# Reshaping a minibinder against a Carnobacterium UPF0145 protein

The target was the UPF0145 protein SAMN05878443_0953 from Carnobacterium, or possibly one domain of it.

Target sequence: MIVTTTESIENFGISSYEGIVFGEVISGINLVKDNDAGLLNKIDERYQKYENILSDSRGVVLEEMKLKAAELGADAIVGVKMDYETLGSDNGMIIVTCSGTAVKVKTFM

The site ran along a target helix from K49 to E71, where hydrophobic residues such as I53, V60 and L67 lay among charged ones. Strand residues V25, S27 and G28 bordered one end, and G73, A74 and D75 the other.

The binder was a helical protein of 84 residues that faced this site with its first two helices.

Starting sequence: SSVEELRDLYEERASRLVERVEKSADRASPRRALVILRLARGIVKREYDIMRSFSPEDAEEVRDVYERFDRRLEELIEEAERAQ

In silico complex, binder last:
Amino acid sequence: MIVTTTESIENFGISSYEGIVFGEVISGINLVKDNDAGLLNKIDERYQKYENILSDSRGVVLEEMKLKAAELGADAIVGVKMDYETLGSDNGMIIVTCSGTAVKVKTFM
Amino acid sequence: SSVEELRDLYEERASRLVERVEKSADRASPRRALVILRLARGIVKREYDIMRSFSPEDAEEVRDVYERFDRRLEELIEEAERAQ
């Protein structure tokens, strides 16, 4: 399934709009507090762990959004936006969200 | 404890997802059912892998739950492949 941040897909026309789809996940990652702490004690392994968790979280929201689009009978998702927000400053939670428009497409060619 | 809470949350989310996709895949063509089921399997695995990255010990406590739902989705995928 093609997923893009753009409003259009090269070589394809939008034949129908199936609806808005969302994906979201909440992770116990304290990215905001780690940024405030600065660089601590050569913690490259900690940064790599946080990067991997964030990357996996983005994958979850994208997969969930694709699943919802597939259930609507869509072929693609356009206008995708990713957002990150912090929840509960003491607990250091982050929410990763995405949204997009599920569409059916047809080739112009 | 927090591990038991994590296990219950993961099981609840995975169970709801599998029930949802069983219904939507049953209503879909075999080709679309495969797309739905493979995406669901990826979500279940990725949520488990996130737990492993955060705490390998906690992930071990829910591994049987992950394996049960992964096997169920594999069975549904095989059924949809045979219907193709």

All structures and binding effects described here came from computation, with no experiment behind them. A script chose the replacements, all in the binder, and each candidate was built from and compared with the incumbent, the best design so far.

## R to N at position 32, G to Q at position 42, I to G at position 50

This candidate was predicted to be harmless but no better, so the starting design remained the incumbent. Binder R32 had hydrogen-bonded to the backbone of target G73, and binder I50 had rested against target D56. Their shorter successors only grazed those partners, while the new Q42 just reached target E63. The contacts did not explain why these losses cost nothing overall.

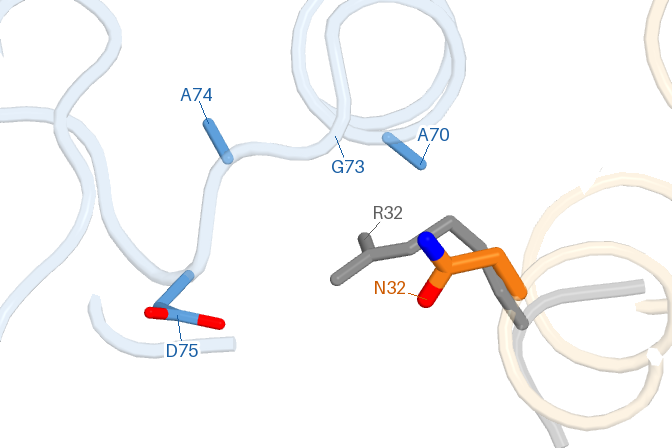
R to N at position 32 near target A70, G73, A74 and D75; close-ups show the old side chain in gray, the new in orange and target residues in blue. In every panel, a dashed line is a polar contact in that particular model; the text counts only contacts that most of the models share.

## I to A at position 36, V to I at position 62, A to E at position 83

These replacements were predicted to be very harmful, leaving no reliable binding mode. Binder I36 had covered target L67, A70 and E71, whereas positions 62 and 83, in the third helix, had no lasting target contact. Lost hydrophobic bulk at 36 was the likeliest cause, though it was not isolated.

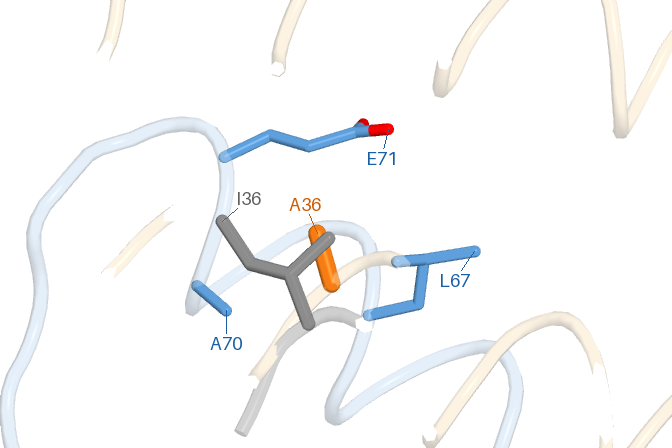
I to A at position 36 beside target L67, A70 and E71.

## R to K at position 20, V to S at position 35, L to A at position 39

The prediction was severe harm, with no convincing complex. Binder R20 had formed a salt bridge with target E71, V35 had brushed target A70, and L39 had lain against target K66 and L67. Lysine kept the charge, but the other replacements removed nonpolar surface, which may have mattered more.

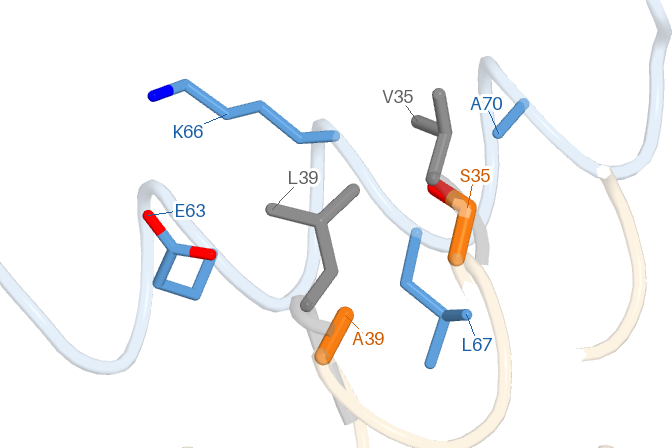
L to A at position 39 and V to S at position 35, with target E63, K66, L67 and A70.

## G to R at position 42, I to V at position 43, E to H at position 47

This combination was predicted to be helpful and became the incumbent. Where glycine had offered no side chain, binder R42 formed a salt bridge with target E63, despite the like charge of target K66 nearby. The smaller V43 kept isoleucine's contacts with target E63, E64 and L67. H47 still lay on target V60 and added a hydrogen bond to E64.

Elsewhere, binder A40, I50 and F54 gained contact with target L67, V60 and S27 respectively, while binder I36 left L67. Adding a positive charge and removing a negative one plausibly suited this acidic stretch, but no single replacement could be credited.

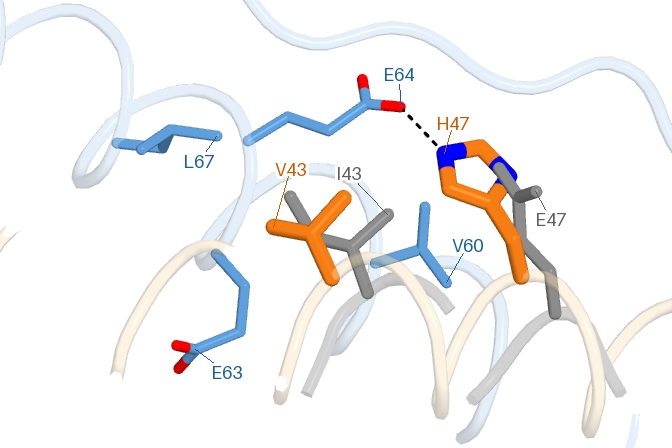
I to V at position 43 and E to H at position 47, facing target V60, E63, E64 and L67.

## R to Y at position 32, I to E at position 36, R to M at position 42

Together these were predicted to be very harmful, and the binder found no dependable placement. Binder R32 had hydrogen-bonded to the backbone of target G73 and A74, and R42 had paired with target E63. Besides removing both arginines, the candidate put an acid where I36 had touched target A70 and E71, possibly repelling that glutamate.

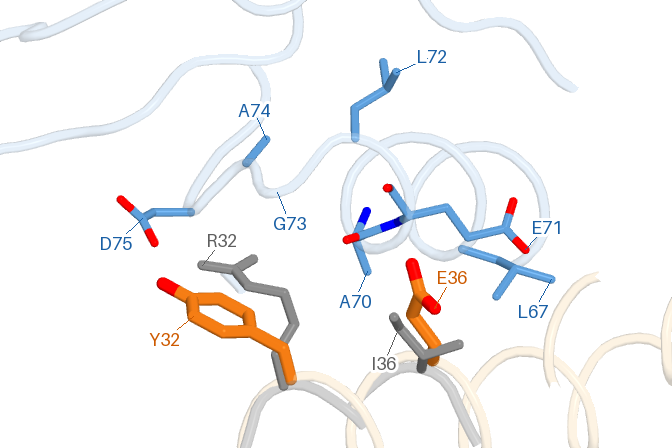
R to Y at position 32 and I to E at position 36, overlaid on the earlier pose near target L67 and A70 through D75.

## R to M at position 20, V to L at position 43, F to W at position 54

A strongly harmful effect was predicted, with no trustworthy complex. Methionine could not reproduce binder R20's salt bridge with target E71. Larger side chains might also have crowded the interface, where binder V43 had met target E63, E64 and L67, and F54 had met target S27, G28 and L31.

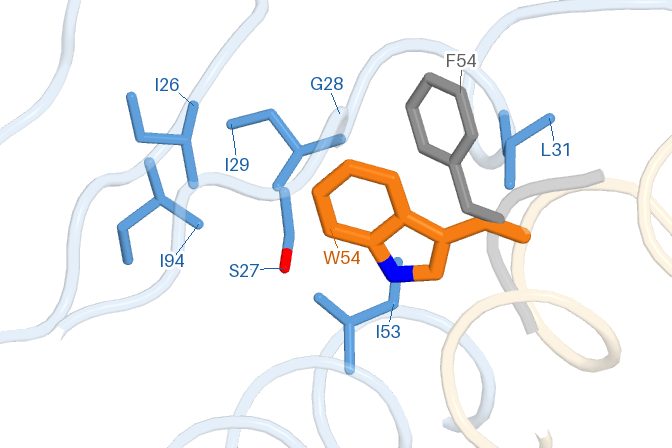
F to W at position 54, overlaid on the earlier pose near target I26 through I29, L31 and I53.

## S to Y at position 24

On its own, this replacement was predicted to be very harmful, leaving the binding mode unresolved. Binder S24, in the first helix, had sat against target E71 and hydrogen-bonded to it. Tyrosine also carries a hydroxyl, but at the end of a large ring that probably did not fit.

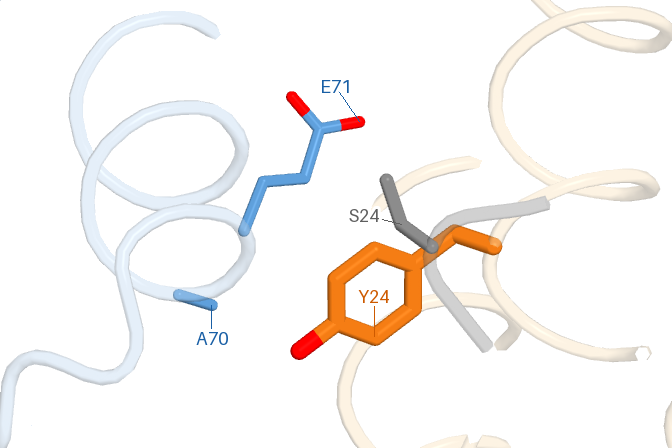
S to Y at position 24 next to target A70 and E71.

## F to H at position 54

Histidine was predicted to be plainly harmful. Binder F54 had reached target S27, G28 and L31, whereas H54 lay against target I53 instead. The smaller, more polar ring seemed a poorer match for this largely nonpolar edge of the site.

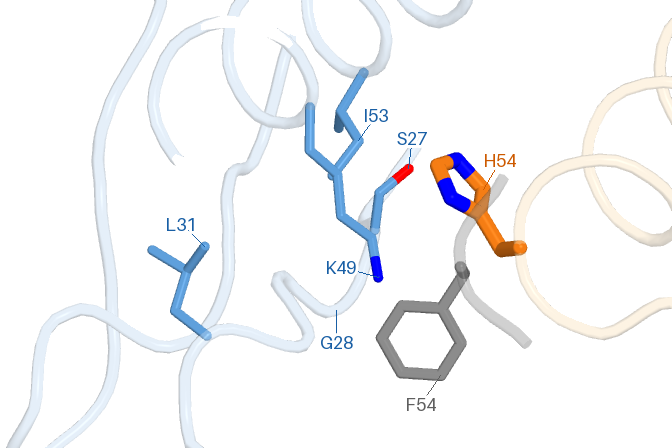
F to H at position 54 among target S27, G28, L31, K49 and I53.

## S to N at position 24, I to V at position 36, V to A at position 43

This candidate was predicted to be highly harmful and gave no credible complex. It enlarged binder S24 beside target E71, trimmed I36 over target A70 and E71, and trimmed V43 over target E63, E64 and L67. Crowding, lost packing or both could have been responsible.

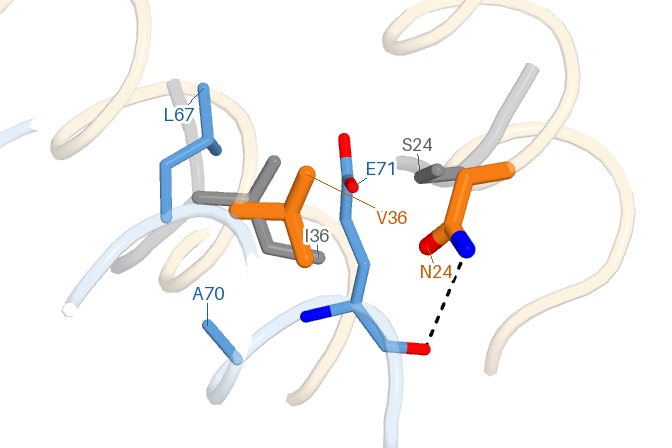
I to V at position 36 and S to N at position 24, with target L67, A70 and E71.

## V to K at position 21, R to M at position 32, L to Q at position 39

The trio was predicted to be very harmful, with the binder's placement left uncertain. Binder V21 and L39 had both touched target L67, so charged and polar substitutes probably spoiled its hydrophobic surroundings. Methionine also lacked the groups with which binder R32 had bonded to the target backbone.

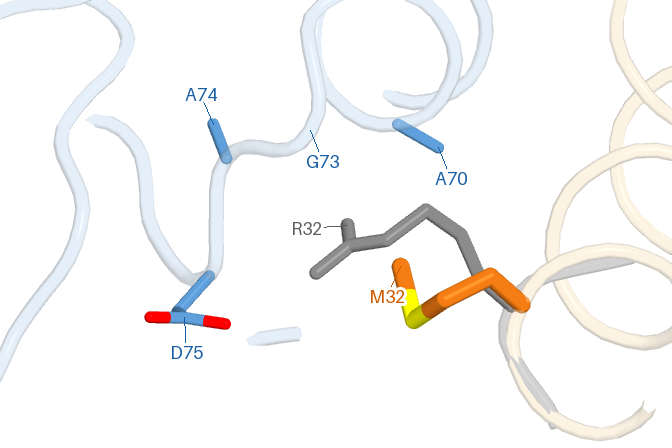
R to M at position 32, overlaid on the earlier pose near target A70, G73, A74 and D75.

## I to L at position 50

This replacement was predicted to be very helpful, and the candidate took over as incumbent. Binder I50 had touched target D56 and V60. Leucine kept both and also reached S57 and the strand residue V25. The two side chains are isomers, so shape was the likely reason: leucine branches farther from the backbone, apparently letting it settle between the target's helix and strand.

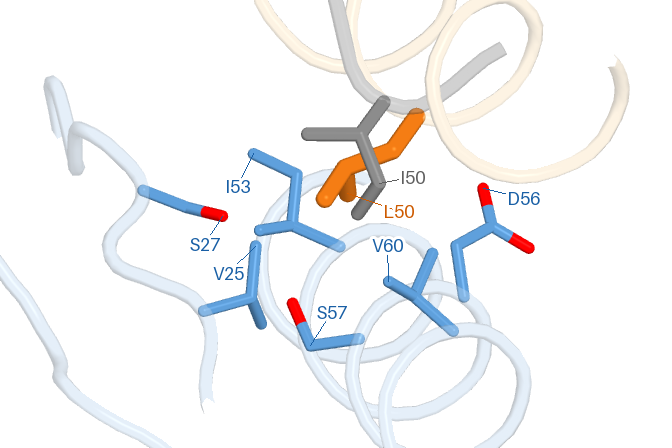
I to L at position 50 among target V25, S27, I53, D56, S57 and V60.

## R to A at position 46, D to R at position 49, F to M at position 54

The set was predicted to be helpful and was carried forward as the incumbent. Binder A46 kept contact with target V60 but gave up arginine's contacts with G59 and E63. Binder D49 had only skimmed target D56, a like charge, whereas R49 lay against it and formed a salt bridge.

Binder F54 had by then been touching target G28 and I53. The flexible, nonpolar M54 met S27 and I53, and its backbone hydrogen-bonded to target K49. Binder S53 also gained contact with target I53. The benefit could not be divided among the replacements.

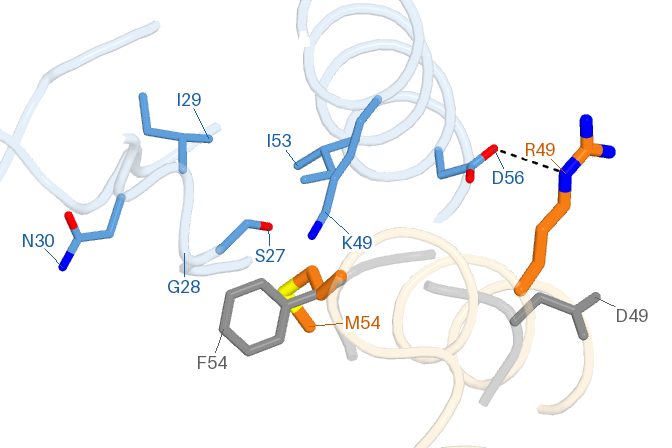
F to M at position 54 and D to R at position 49, near target S27 through N30, K49, I53 and D56.

## R to I at position 49

Isoleucine was predicted to be harmless but brought no gain, so R49 stayed. Binder I49 still rested on target D56, without the salt bridge. That charge pair therefore looked dispensable, as pairs exposed to water often are.

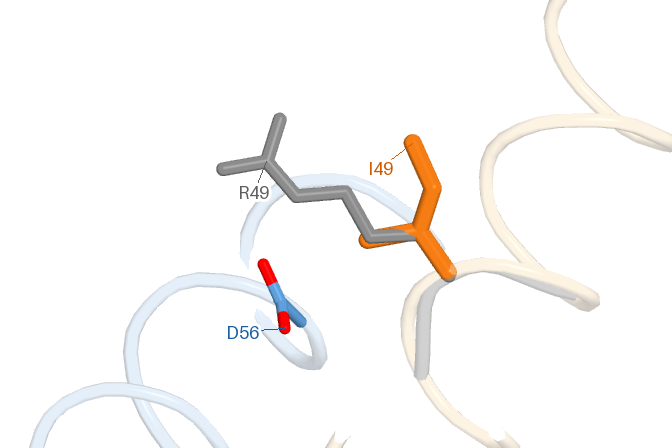
R to I at position 49 opposite target D56.

## R to E at position 20, L to F at position 39, L to Y at position 50

Heavy harm was predicted, and no reliable complex emerged. Reversing binder R20's charge set an acid opposite target E71. Aromatic rings may also have been too bulky where binder L39 had met target K66 and L67, and where L50 had nestled among target V25, I53, D56, S57 and V60.

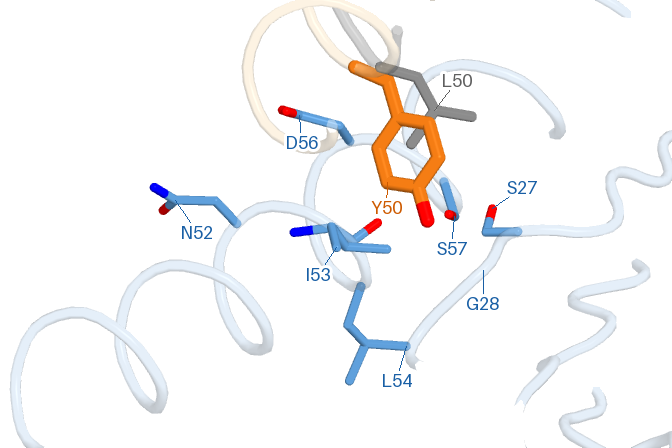
L to Y at position 50, overlaid on the earlier pose near target S27, G28, I53, D56 and S57.

## L to Y at position 17, S to K at position 24, R to K at position 32

These were predicted to be very harmful, leaving no settled binding mode. Binder L17 had only brushed target L67, while R32 had bonded to the target backbone and paired with D75. Lysine at 24 could in principle attract target E71, but the earlier tyrosine result suggested too little room there.

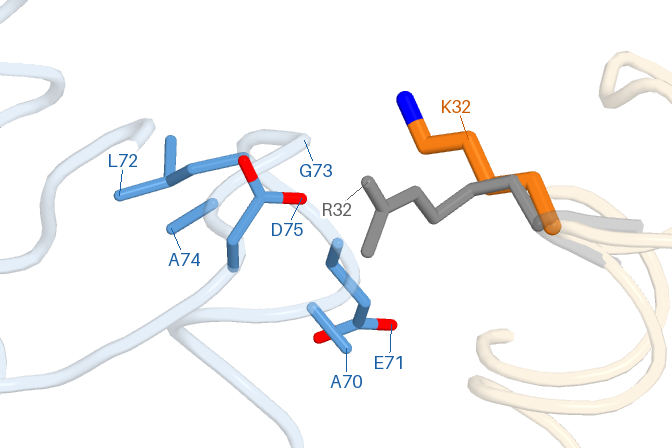
R to K at position 32, overlaid on the earlier pose near target A70 through D75.

## I to V at position 36

Valine was predicted to be harmless, and the incumbent kept its isoleucine. Binder V36 still covered target A70 and E71, although binder S24 lost its hydrogen bond to E71. That bond thus seemed inessential, and the earlier failure involving V36 more likely arose at position 24 or 43.

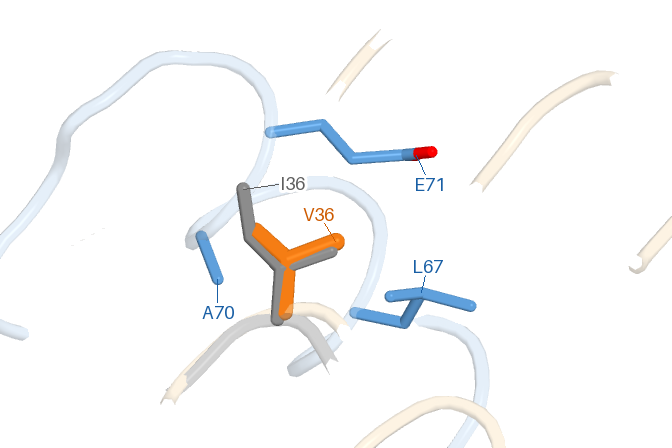
I to V at position 36 beside target L67, A70 and E71.

## V to N at position 21, A to V at position 40, L to M at position 50

This candidate was predicted to be very harmful. Binder N21 and V40 still touched target L67, and M50 kept leucine's partners except target I53. However, binder S24 lost contact with target E71, and I36 with target A70. Added polarity or bulk beside L67 may have pushed that end of the binder away.

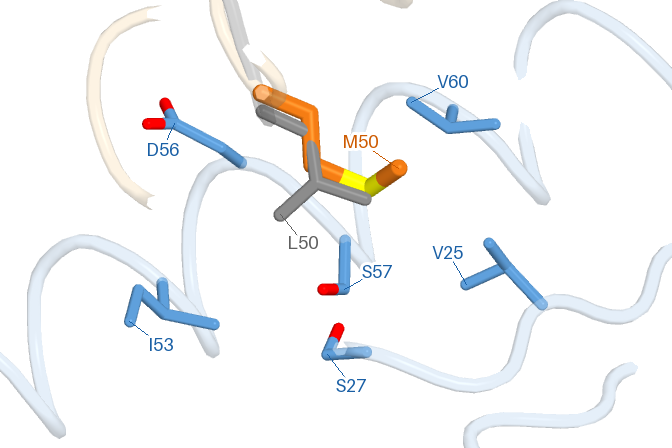
L to M at position 50 among target V25, S27, I53, D56, S57 and V60.

## R to H at position 20, R to I at position 42, S to R at position 53

The predicted effect was severely harmful, with no dependable complex. The candidate removed the binder arginines that had paired with target E71 and E63. It also put a long side chain where binder S53 had fitted against target N52 and I53 and hydrogen-bonded to D56. Any of these could have contributed.

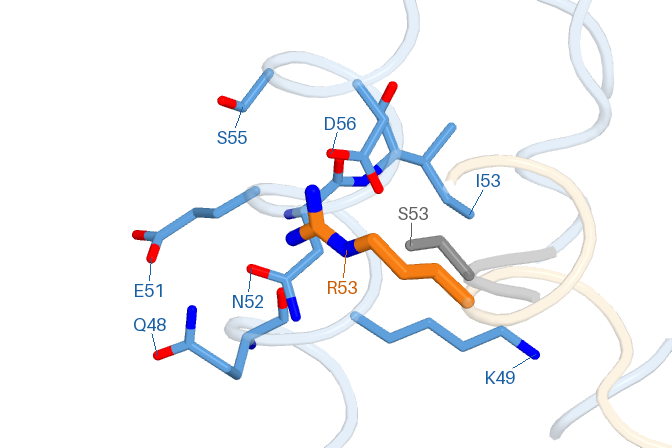
S to R at position 53, overlaid on the earlier pose near target K49, N52, I53 and D56.

## R to L at position 32, R to Y at position 42, S to G at position 53

These replacements were predicted to be plainly harmful. Binder L32 touched target A70 instead of bonding to G73, A74 and D75. Y42 stayed against target E63 without a salt bridge. G53 made a backbone hydrogen bond to target K49 but lost serine's contacts with N52, I53 and D56. The combined loss of polar interactions was a plausible cause.

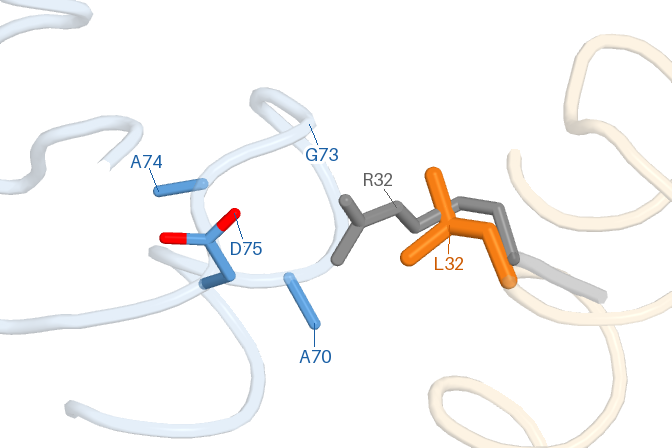
R to L at position 32 near target A70, G73, A74 and D75.

## The final design

The best design overall was the incumbent carrying R42, V43, A46, H47, R49, L50 and M54, all in the second helix. It was predicted to bind far better than the start, with a confidently modelled interface.

Final sequence: SSVEELRDLYEERASRLVERVEKSADRASPRRALVILRLARRVVKAHYRLMRSMSPEDAEEVRDVYERFDRRLEELIEEAERAQ

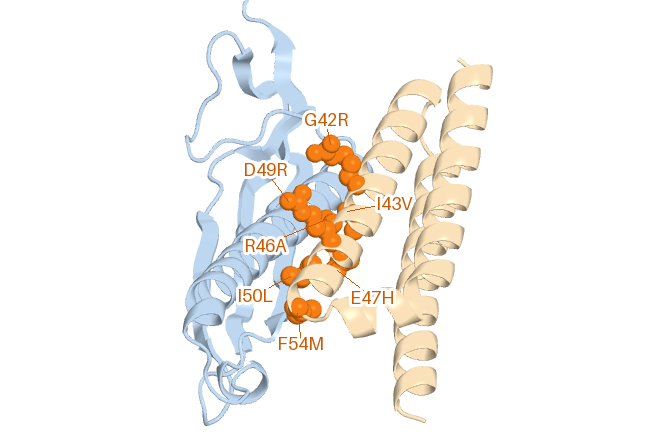
The final complex, with the target in pale blue, the binder in pale orange and side chains that differ from the start as orange spheres.

## What this target wants from a binder

The predictions favored a hydrophobic stripe along the target helix. The clearest gain came from leucine at binder position 50, reaching between target V60 and V25. Binder V21, L39, A40 and V43 surrounded target L67, isoleucine or valine served at 36, and nonpolar methionine or phenylalanine suited 54.

Around that stripe, the favored design answered target acids with binder R20 at E71, R42 at E63, H47 at E64 and R32 at D75 and the adjoining backbone. None was tested alone, and position 32 accepted asparagine in one combination. The charge on binder R49 appeared optional.

The predictions argued most directly against tyrosine at 24, where small serine fitted, and histidine at 54. With less certainty, because the replacements came in groups, they also disfavored polar residues around target L67, acids facing target E71, and extra bulk at closely packed binder positions such as 39, 43 and 53.